The target is a SnoaL-like domain-containing protein from Bacteroidota. Its binding site combines a helical stretch with neighbouring strands and loops, and the binder is a 79-residue miniprotein.

Target sequence: MNITDIATAFSNGAFAATYPYLSDQVVWIVVGEKTYAGKTAVTKQCEQVQIYFESVQTDFKTIQIITEAHKVVISGTAAFSKEGQLISFISACDIYEFNARQQLEKITSYCIPEKGI

Starting binder: QPFVFYGIPFYGFARLFILANDFSDDAEIEKIEELDDSDDDELAFRVYFKDSDGNRYVYDLYVDKKTGDLDGKLIDKRR

Modelled complex:
């Protein structure tokens, strides 16, 4: 997998496919909320997020992917529904920074939930 | 293309709880705290939210990690 594929998999919730490419010192910053430091903390959070994704219907849309040097930026939206009812809608932008060994070193996520629908 | 809900499973489950328990869809989540009761089998967190009438609620929420089953316990309600 190249760095664009790794970033796309993470943004799409295919977390387990990315684990071999995580630096041991990876940091996931969810801006304004929490930072997960280290591979164990990041993978634990990925597994908790996956529980939610398996509990709802998901509709993810990628708007833009920009790959430059050792960075990938992905913007898009996520709609979450249950039994035909929209639960939440999120606009997001993720910045992925890779080290020289093409391991994911830093994830910065900007998540903007839309208030109500 | 699917897009990931990042790092906030508690917000998603809190929204599910609010809507499943007949609160209005414009209820506003004000705070979420992870509880020490979280373990390998269960996520446990406290949600603070306000309904459209200005009533404020505190619930402890519990999610079974295998099934996604969600249960809630009312802790406090204030106007």
């Amino acid at each position: 997998m190249n760095i664009t594929d790794i970033a796309t998999a993470f943004s799409n919730g295919a977390f387990a496919a990315t684990y071999p490419y995580l630096s041991d010192q990876v940091v996931w910053i969810v801006v304004g909320e929490k930072t997960y430091a280290g591979k164990t903390a990041v993978t634990k959070q990925c597994e908790q997020v996956q529980i939610y994704f398996e509990s709802v219907q998901t509709d993810f849309k990628t708007i833009q992917i920009i790959t430059e040097a050792h960075k990938v930026v992905i913007s898009g939206t996520a709609a979450f529904s249950k039994e035909g009812q929209l639960i939440s809608f999120i606009s997001a932008c993720d910045i992925y920074e890779f080290n020289a060994r093409q391991q994911l070193e830093k994830i910065t996520s900007y998540c903007i939930p839309e208030k109500g629908i | 293309q699917p897009f990931v809900f990042y790092g906030i499973p508690f917000y998603g489950f809190a929204r599910l709880f609010i809507l499943a328990n007949d609160f209005s869809d414009d209820a506003e989540i004000e705070k979420i705290e992870e509880l020490d009761d979280s373990d390998d089998d269960e996520l446990a967190f406290r949600v603070y939210f306000k309904d459209s009438d200005g009533n404020r609620y505190v619930y402890d929420l519990y999610v079974d990690k295998k099934t996604g089953d969600l249960d809630g316990k009312l802790i406090d309600k204030r106007r």

At the start, the binder's first helix lies against the target's Q48, V49, I51, Y52 and S55 and reaches across to K82, Q85 and I87. All structures and outcomes here are computed, with each edit's effect inferred from a model's assessment of the interface rather than measured. Each design is made from, and compared with, the best so far, called the incumbent.

## Design 1

What do Y6->A and R15->L do together? They are predicted to diminish binding sharply. The binder's loop residue Y6 has no steady contact, while R15, in the first helix, hydrogen-bonds to the backbone of target I87. Leucine's side chain cannot make that bond, but the variant has no reliable pose, so the cause stays uncertain.

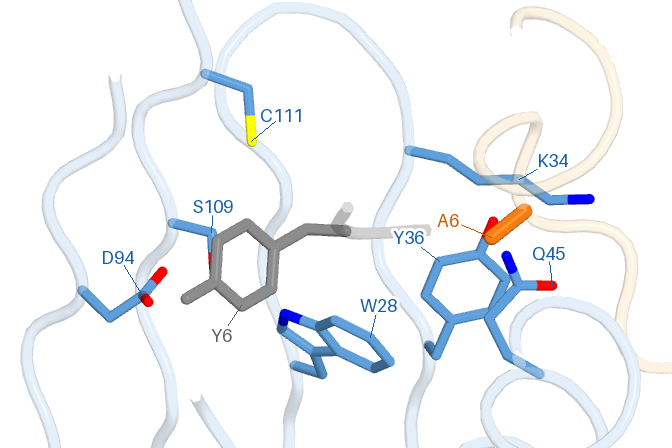
Y6->A laid onto the earlier pose near target K34, Y36 and Q45, with the old side chain gray, the new one orange and target residues blue. Dashes in these pictures mark polar contacts in a single prediction; some don't hold up in repeat predictions, and the text doesn't count them.

## Design 2

How does the binder fare with L16->A and K65->F? Its binding is predicted to be severely impaired. Helix residue L16 packs against target Y52, V56, K82 and I87, and loop residue K65 against I51. Alanine removes nonpolar bulk and phenylalanine removes a charge, but the model cannot place this variant confidently, and neither edit can be singled out.

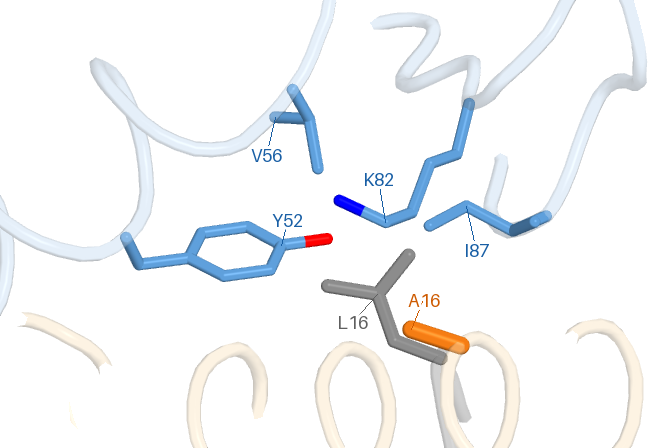
L16->A with target Y52, V56, K82 and I87.

## Design 3

What follows from Q1->I with G68->Q? The pair is predicted to impair binding greatly. The binder's terminal Q1 has no stable contact, and G68, in the fourth strand, only grazes target S55. No dependable pose emerges, and these sparse contacts do not explain the loss.

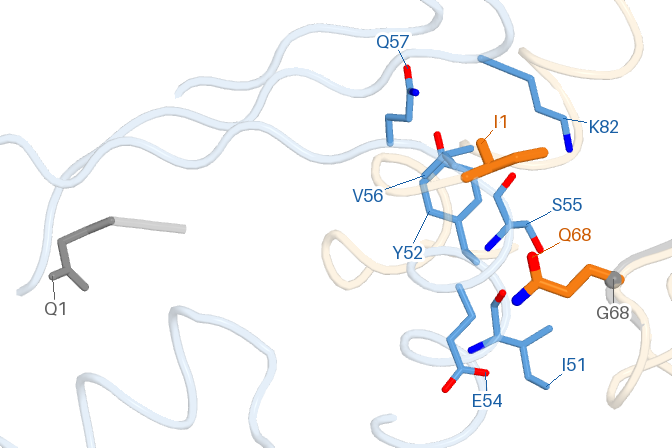
Q1->I and G68->Q laid onto the earlier pose, with target I51, E54 and S55.

## Design 4

What does P9->Q do on its own? It is predicted to boost binding, and this design becomes the incumbent. In the first helix, P9 packs against target Q48 and V49. Glutamine keeps that packing and adds hydrogen bonds to Q45 and Q48, probably because its amide suits these polar neighbours. The pose also shifts: binder I8 gains contact with V49, while R15 loses its bond to I87.

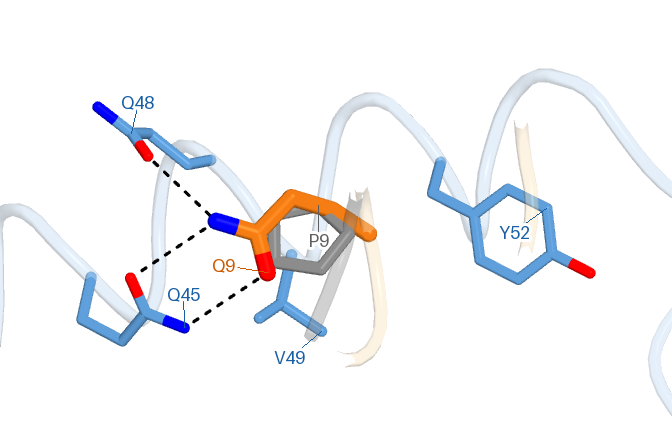
P9->Q with target Q45, Q48, V49 and Y52.

## Design 5

What happens with L43->F and G68->K? Together they are predicted to improve binding, and both are carried forward. In the second strand, F43 keeps leucine's contact with target Q48 and extends to I51. K68 lays its long chain against I51 and S55 and forms a salt bridge with E54. Wider packing and charge pairing could each contribute. Meanwhile, the hydrogen bond to Q48 passes from binder Q9 to K65.

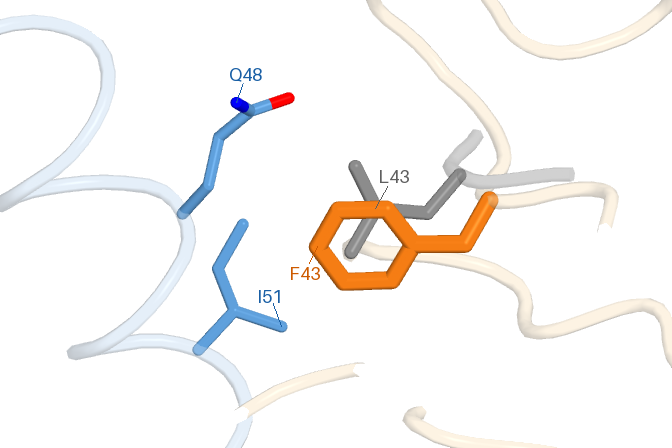
L43->F with target Q48 and I51.

## Design 6

How does L16->A fare alongside D25->H? Predicted binding is essentially unchanged, so the incumbent stays. A16 gives up leucine's packing on target V56 and K82 and merely brushes I87. Loop position 25 trades faint contact with G116 and I117 for faint contact with L86, and binder K65 loses its bond to Q48. Despite design 2, then, L16 appears dispensable in this setting.

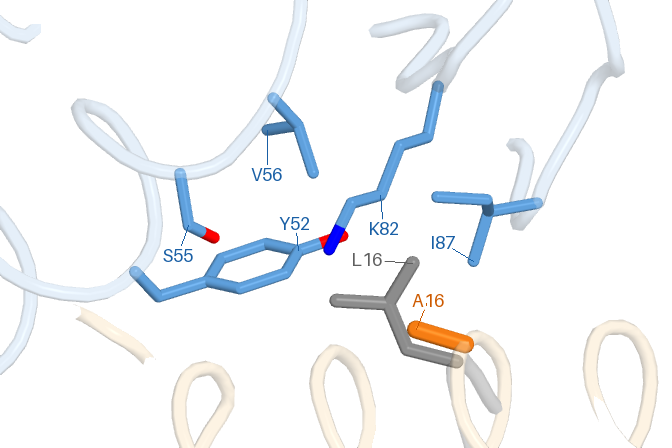
L16->A with target V56, K82 and I87.

## Design 7

What comes of I8->V, F13->W and R15->K, all in the first helix? A large drop in binding is predicted. The shorter V8 retains target V49, F80 and I90 but loses F53. W13 still packs on I51 and Y52 and hydrogen-bonds to S55, and K15 rests on I87 as arginine does. Elsewhere, binder Q9 moves from Q48 to Y52, L16 leaves V56, and K65 loses its bond to Q48. The helix may sit less well, though no single edit can be blamed.

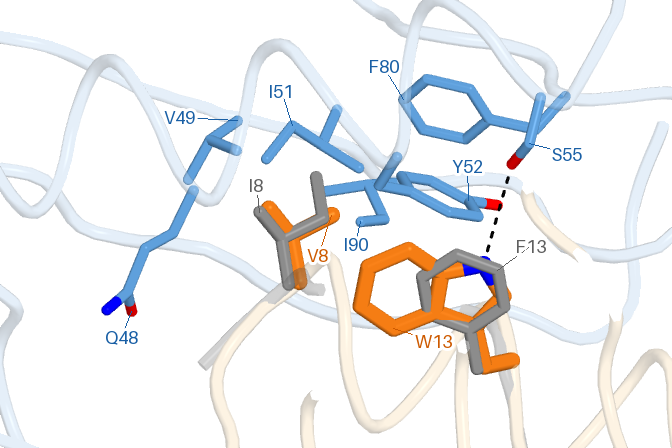
I8->V and F13->W with target V49, I51, Y52, S55, F80 and I90.

## Design 8

What is the effect of G7->S? It leaves predicted binding about level and is not kept. This binder loop position retains its backbone hydrogen bond to target E33, and the serine hydroxyl adds bonds to E33 and Y36. Such bonds may only replace those made with water.

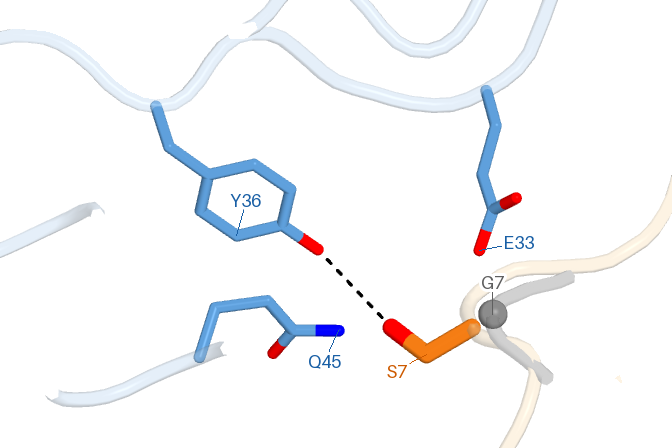
G7->S with target E33, Y36 and Q45.

## Design 9

How do F5->R, Q9->H and G12->W play out? They are predicted to diminish binding steeply, and no trustworthy pose results. In the incumbent, loop residue F5 packs on target E33, C111 and P113, Q9 bonds to Q45, and helix residue G12 lightly touches Y52 and I87. Lost aromatic packing, a lost amide or crowding by tryptophan could each be responsible.

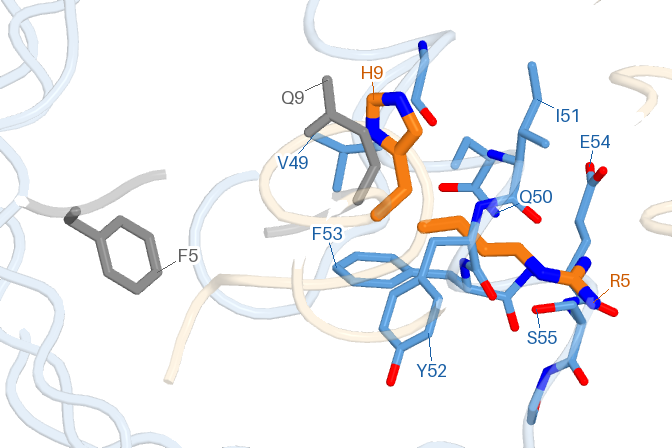
F5->R and Q9->H laid onto the earlier pose, with target Q48, V49 and Y52.

## Design 10

What does Y6->F change? Predicted binding holds steady, and the incumbent remains. Either ring only skims target E33, which suggests that the tyrosine hydroxyl contributes little.

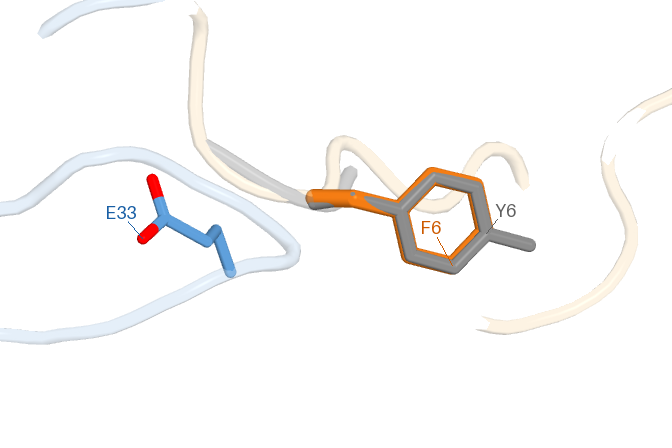
Y6->F with target E33.

## Design 11

Where does P2->N leave the binder? Its predicted binding is much the same, and the edit is dropped. Neither residue makes lasting contact with the target from this loop near the binder's N-terminus.

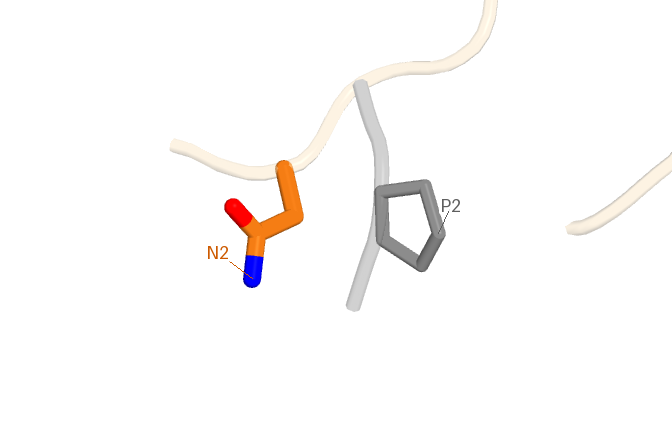
P2->N, with the old binder laid onto the new pose and no target residue close enough to draw.

## Design 12

What do I8->M, L16->M and E28->H amount to? They make little difference to predicted binding and are not adopted. M8 keeps target V49, F53 and F80 but loses I90, while M16 keeps K82 and exchanges V56 and I87 for Y52. Flexible, nonpolar methionine seems an adequate substitute in both places. Position 28, in the first strand, has no steady contact before or after.

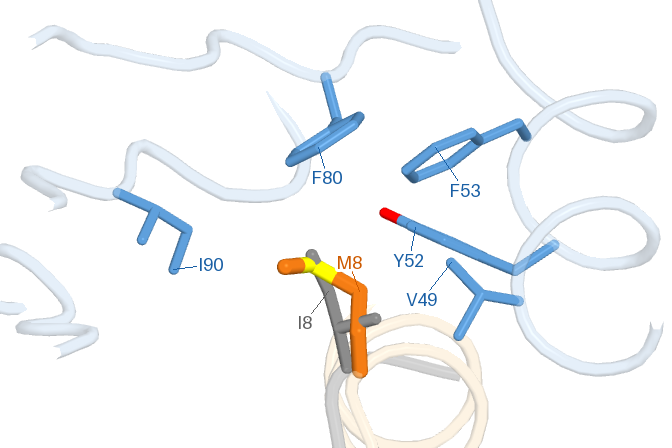
I8->M with target V49, F53, F80 and I90.

## Design 13

What happens with Q9->S? This edit is predicted to impair binding heavily. Serine touches target Q48 and Y52 but loses the hydrogen bond to Q45 and the packing on V49. Binder K65 also loses its bond to Q48. Serine is polar too, so glutamine's reach probably matters as much as its polarity.

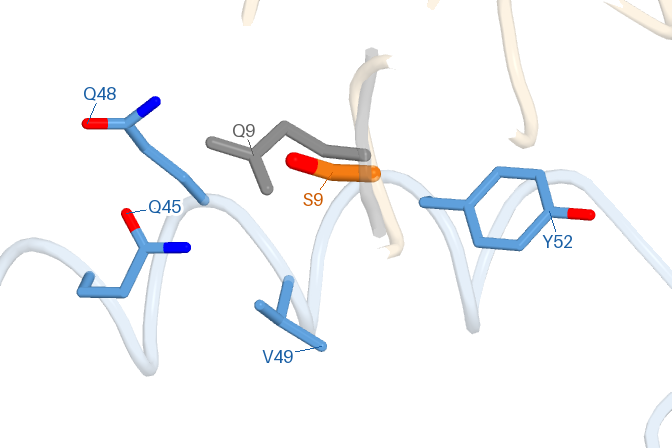
Q9->S with target Q45, Q48, V49 and Y52.

## Design 14

What results from G12->H with F13->Y? Binding is predicted to diminish greatly, and the binder's placement becomes uncertain. In the incumbent's helix, G12 sits near target Y52 and I87, and F13 packs on I51, Y52 and S55. A ring in place of glycine may crowd the interface, or the added hydroxyl at 13 may fit poorly.

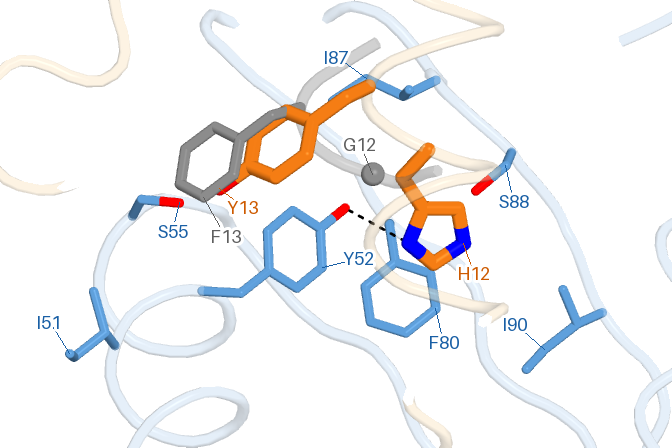
G12->H and F13->Y with target I51, Y52, S55 and I87.

## Design 15

How do G7->S, L19->Y and D25->L combine? They are predicted to boost binding, giving a new incumbent. In the first helix, Y19 keeps leucine's contacts with target Q85 and I87, adds packing on K82 and E83, and hydrogen-bonds to E83. L25 packs on Q85, and S7 bonds to E33. Binder R15 gains S88, while I8 loses F53, F80 and I90. Since G7->S alone is neutral, the gain plausibly involves Y19 or L25, though neither is tested alone.

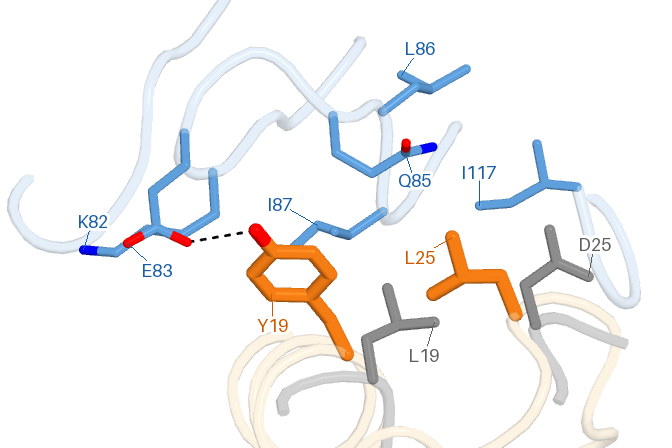
L19->Y and D25->L with target K82, E83, Q85 and I87.

## Design 16

What do Y6->H, G12->M and Y19->N bring? They are predicted to impair binding substantially. The short N19 keeps only target I87, losing K82, Q85 and the bond to E83. M12 gains packing on Y52, F80 and I90, while H6 grazes E33, K34 and Y36. Nearby contacts rearrange: binder S7 switches from E33 to Y36, I8 leaves V49 for E33 and C111, and F3 leaves G32. Losing the tyrosine at 19 may hurt, or methionine may displace its neighbours.

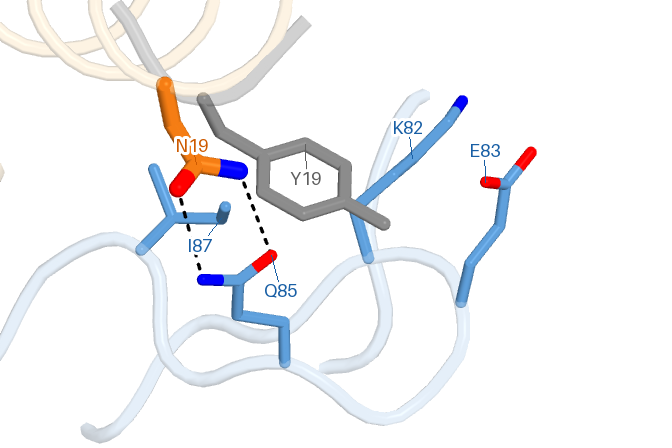
Y19->N with target K82, E83, Q85 and I87.

## What the target asks of a binder

Design 15 is the best overall, carrying G7->S, P9->Q, L19->Y, D25->L, L43->F and G68->K. Its modelled interface is confident, and it is predicted to bind far better than the start.

Final binder: QPFVFYSIQFYGFARLFIYANDFSLDAEIEKIEELDDSDDDEFAFRVYFKDSDGNRYVYDLYVDKKTKDLDGKLIDKRR

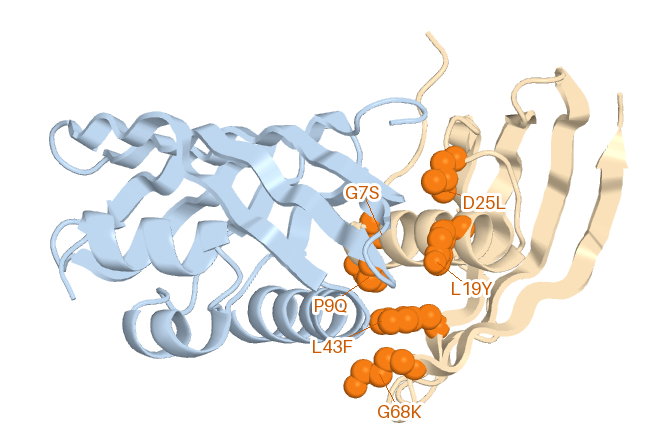
The final complex, with the target pale blue, the binder pale orange and side chains that differ from the start as orange spheres.

The predictions favor a first helix that spans the site. The clearest preference is for glutamine at binder position 9, long enough to hydrogen-bond to target Q45 while packing on Q48. With less certainty, because their edits come in groups, they favor tyrosine at 19 against K82, E83 and I87, leucine at 25 against Q85, phenylalanine at 43 against Q48 and I51, and lysine at 68 opposite E54.

The best design also keeps binder F5 on E33, F13 on I51 and Y52, and R15 bonded to the backbone of I87. Binder positions 8 and 16 accept methionine, while modest changes at 2, 6 and 7 matter little.

The predictions argue against shortening Q9 to serine and suggest caution about enlarging G12: every design that does so fares far worse, though always alongside other edits.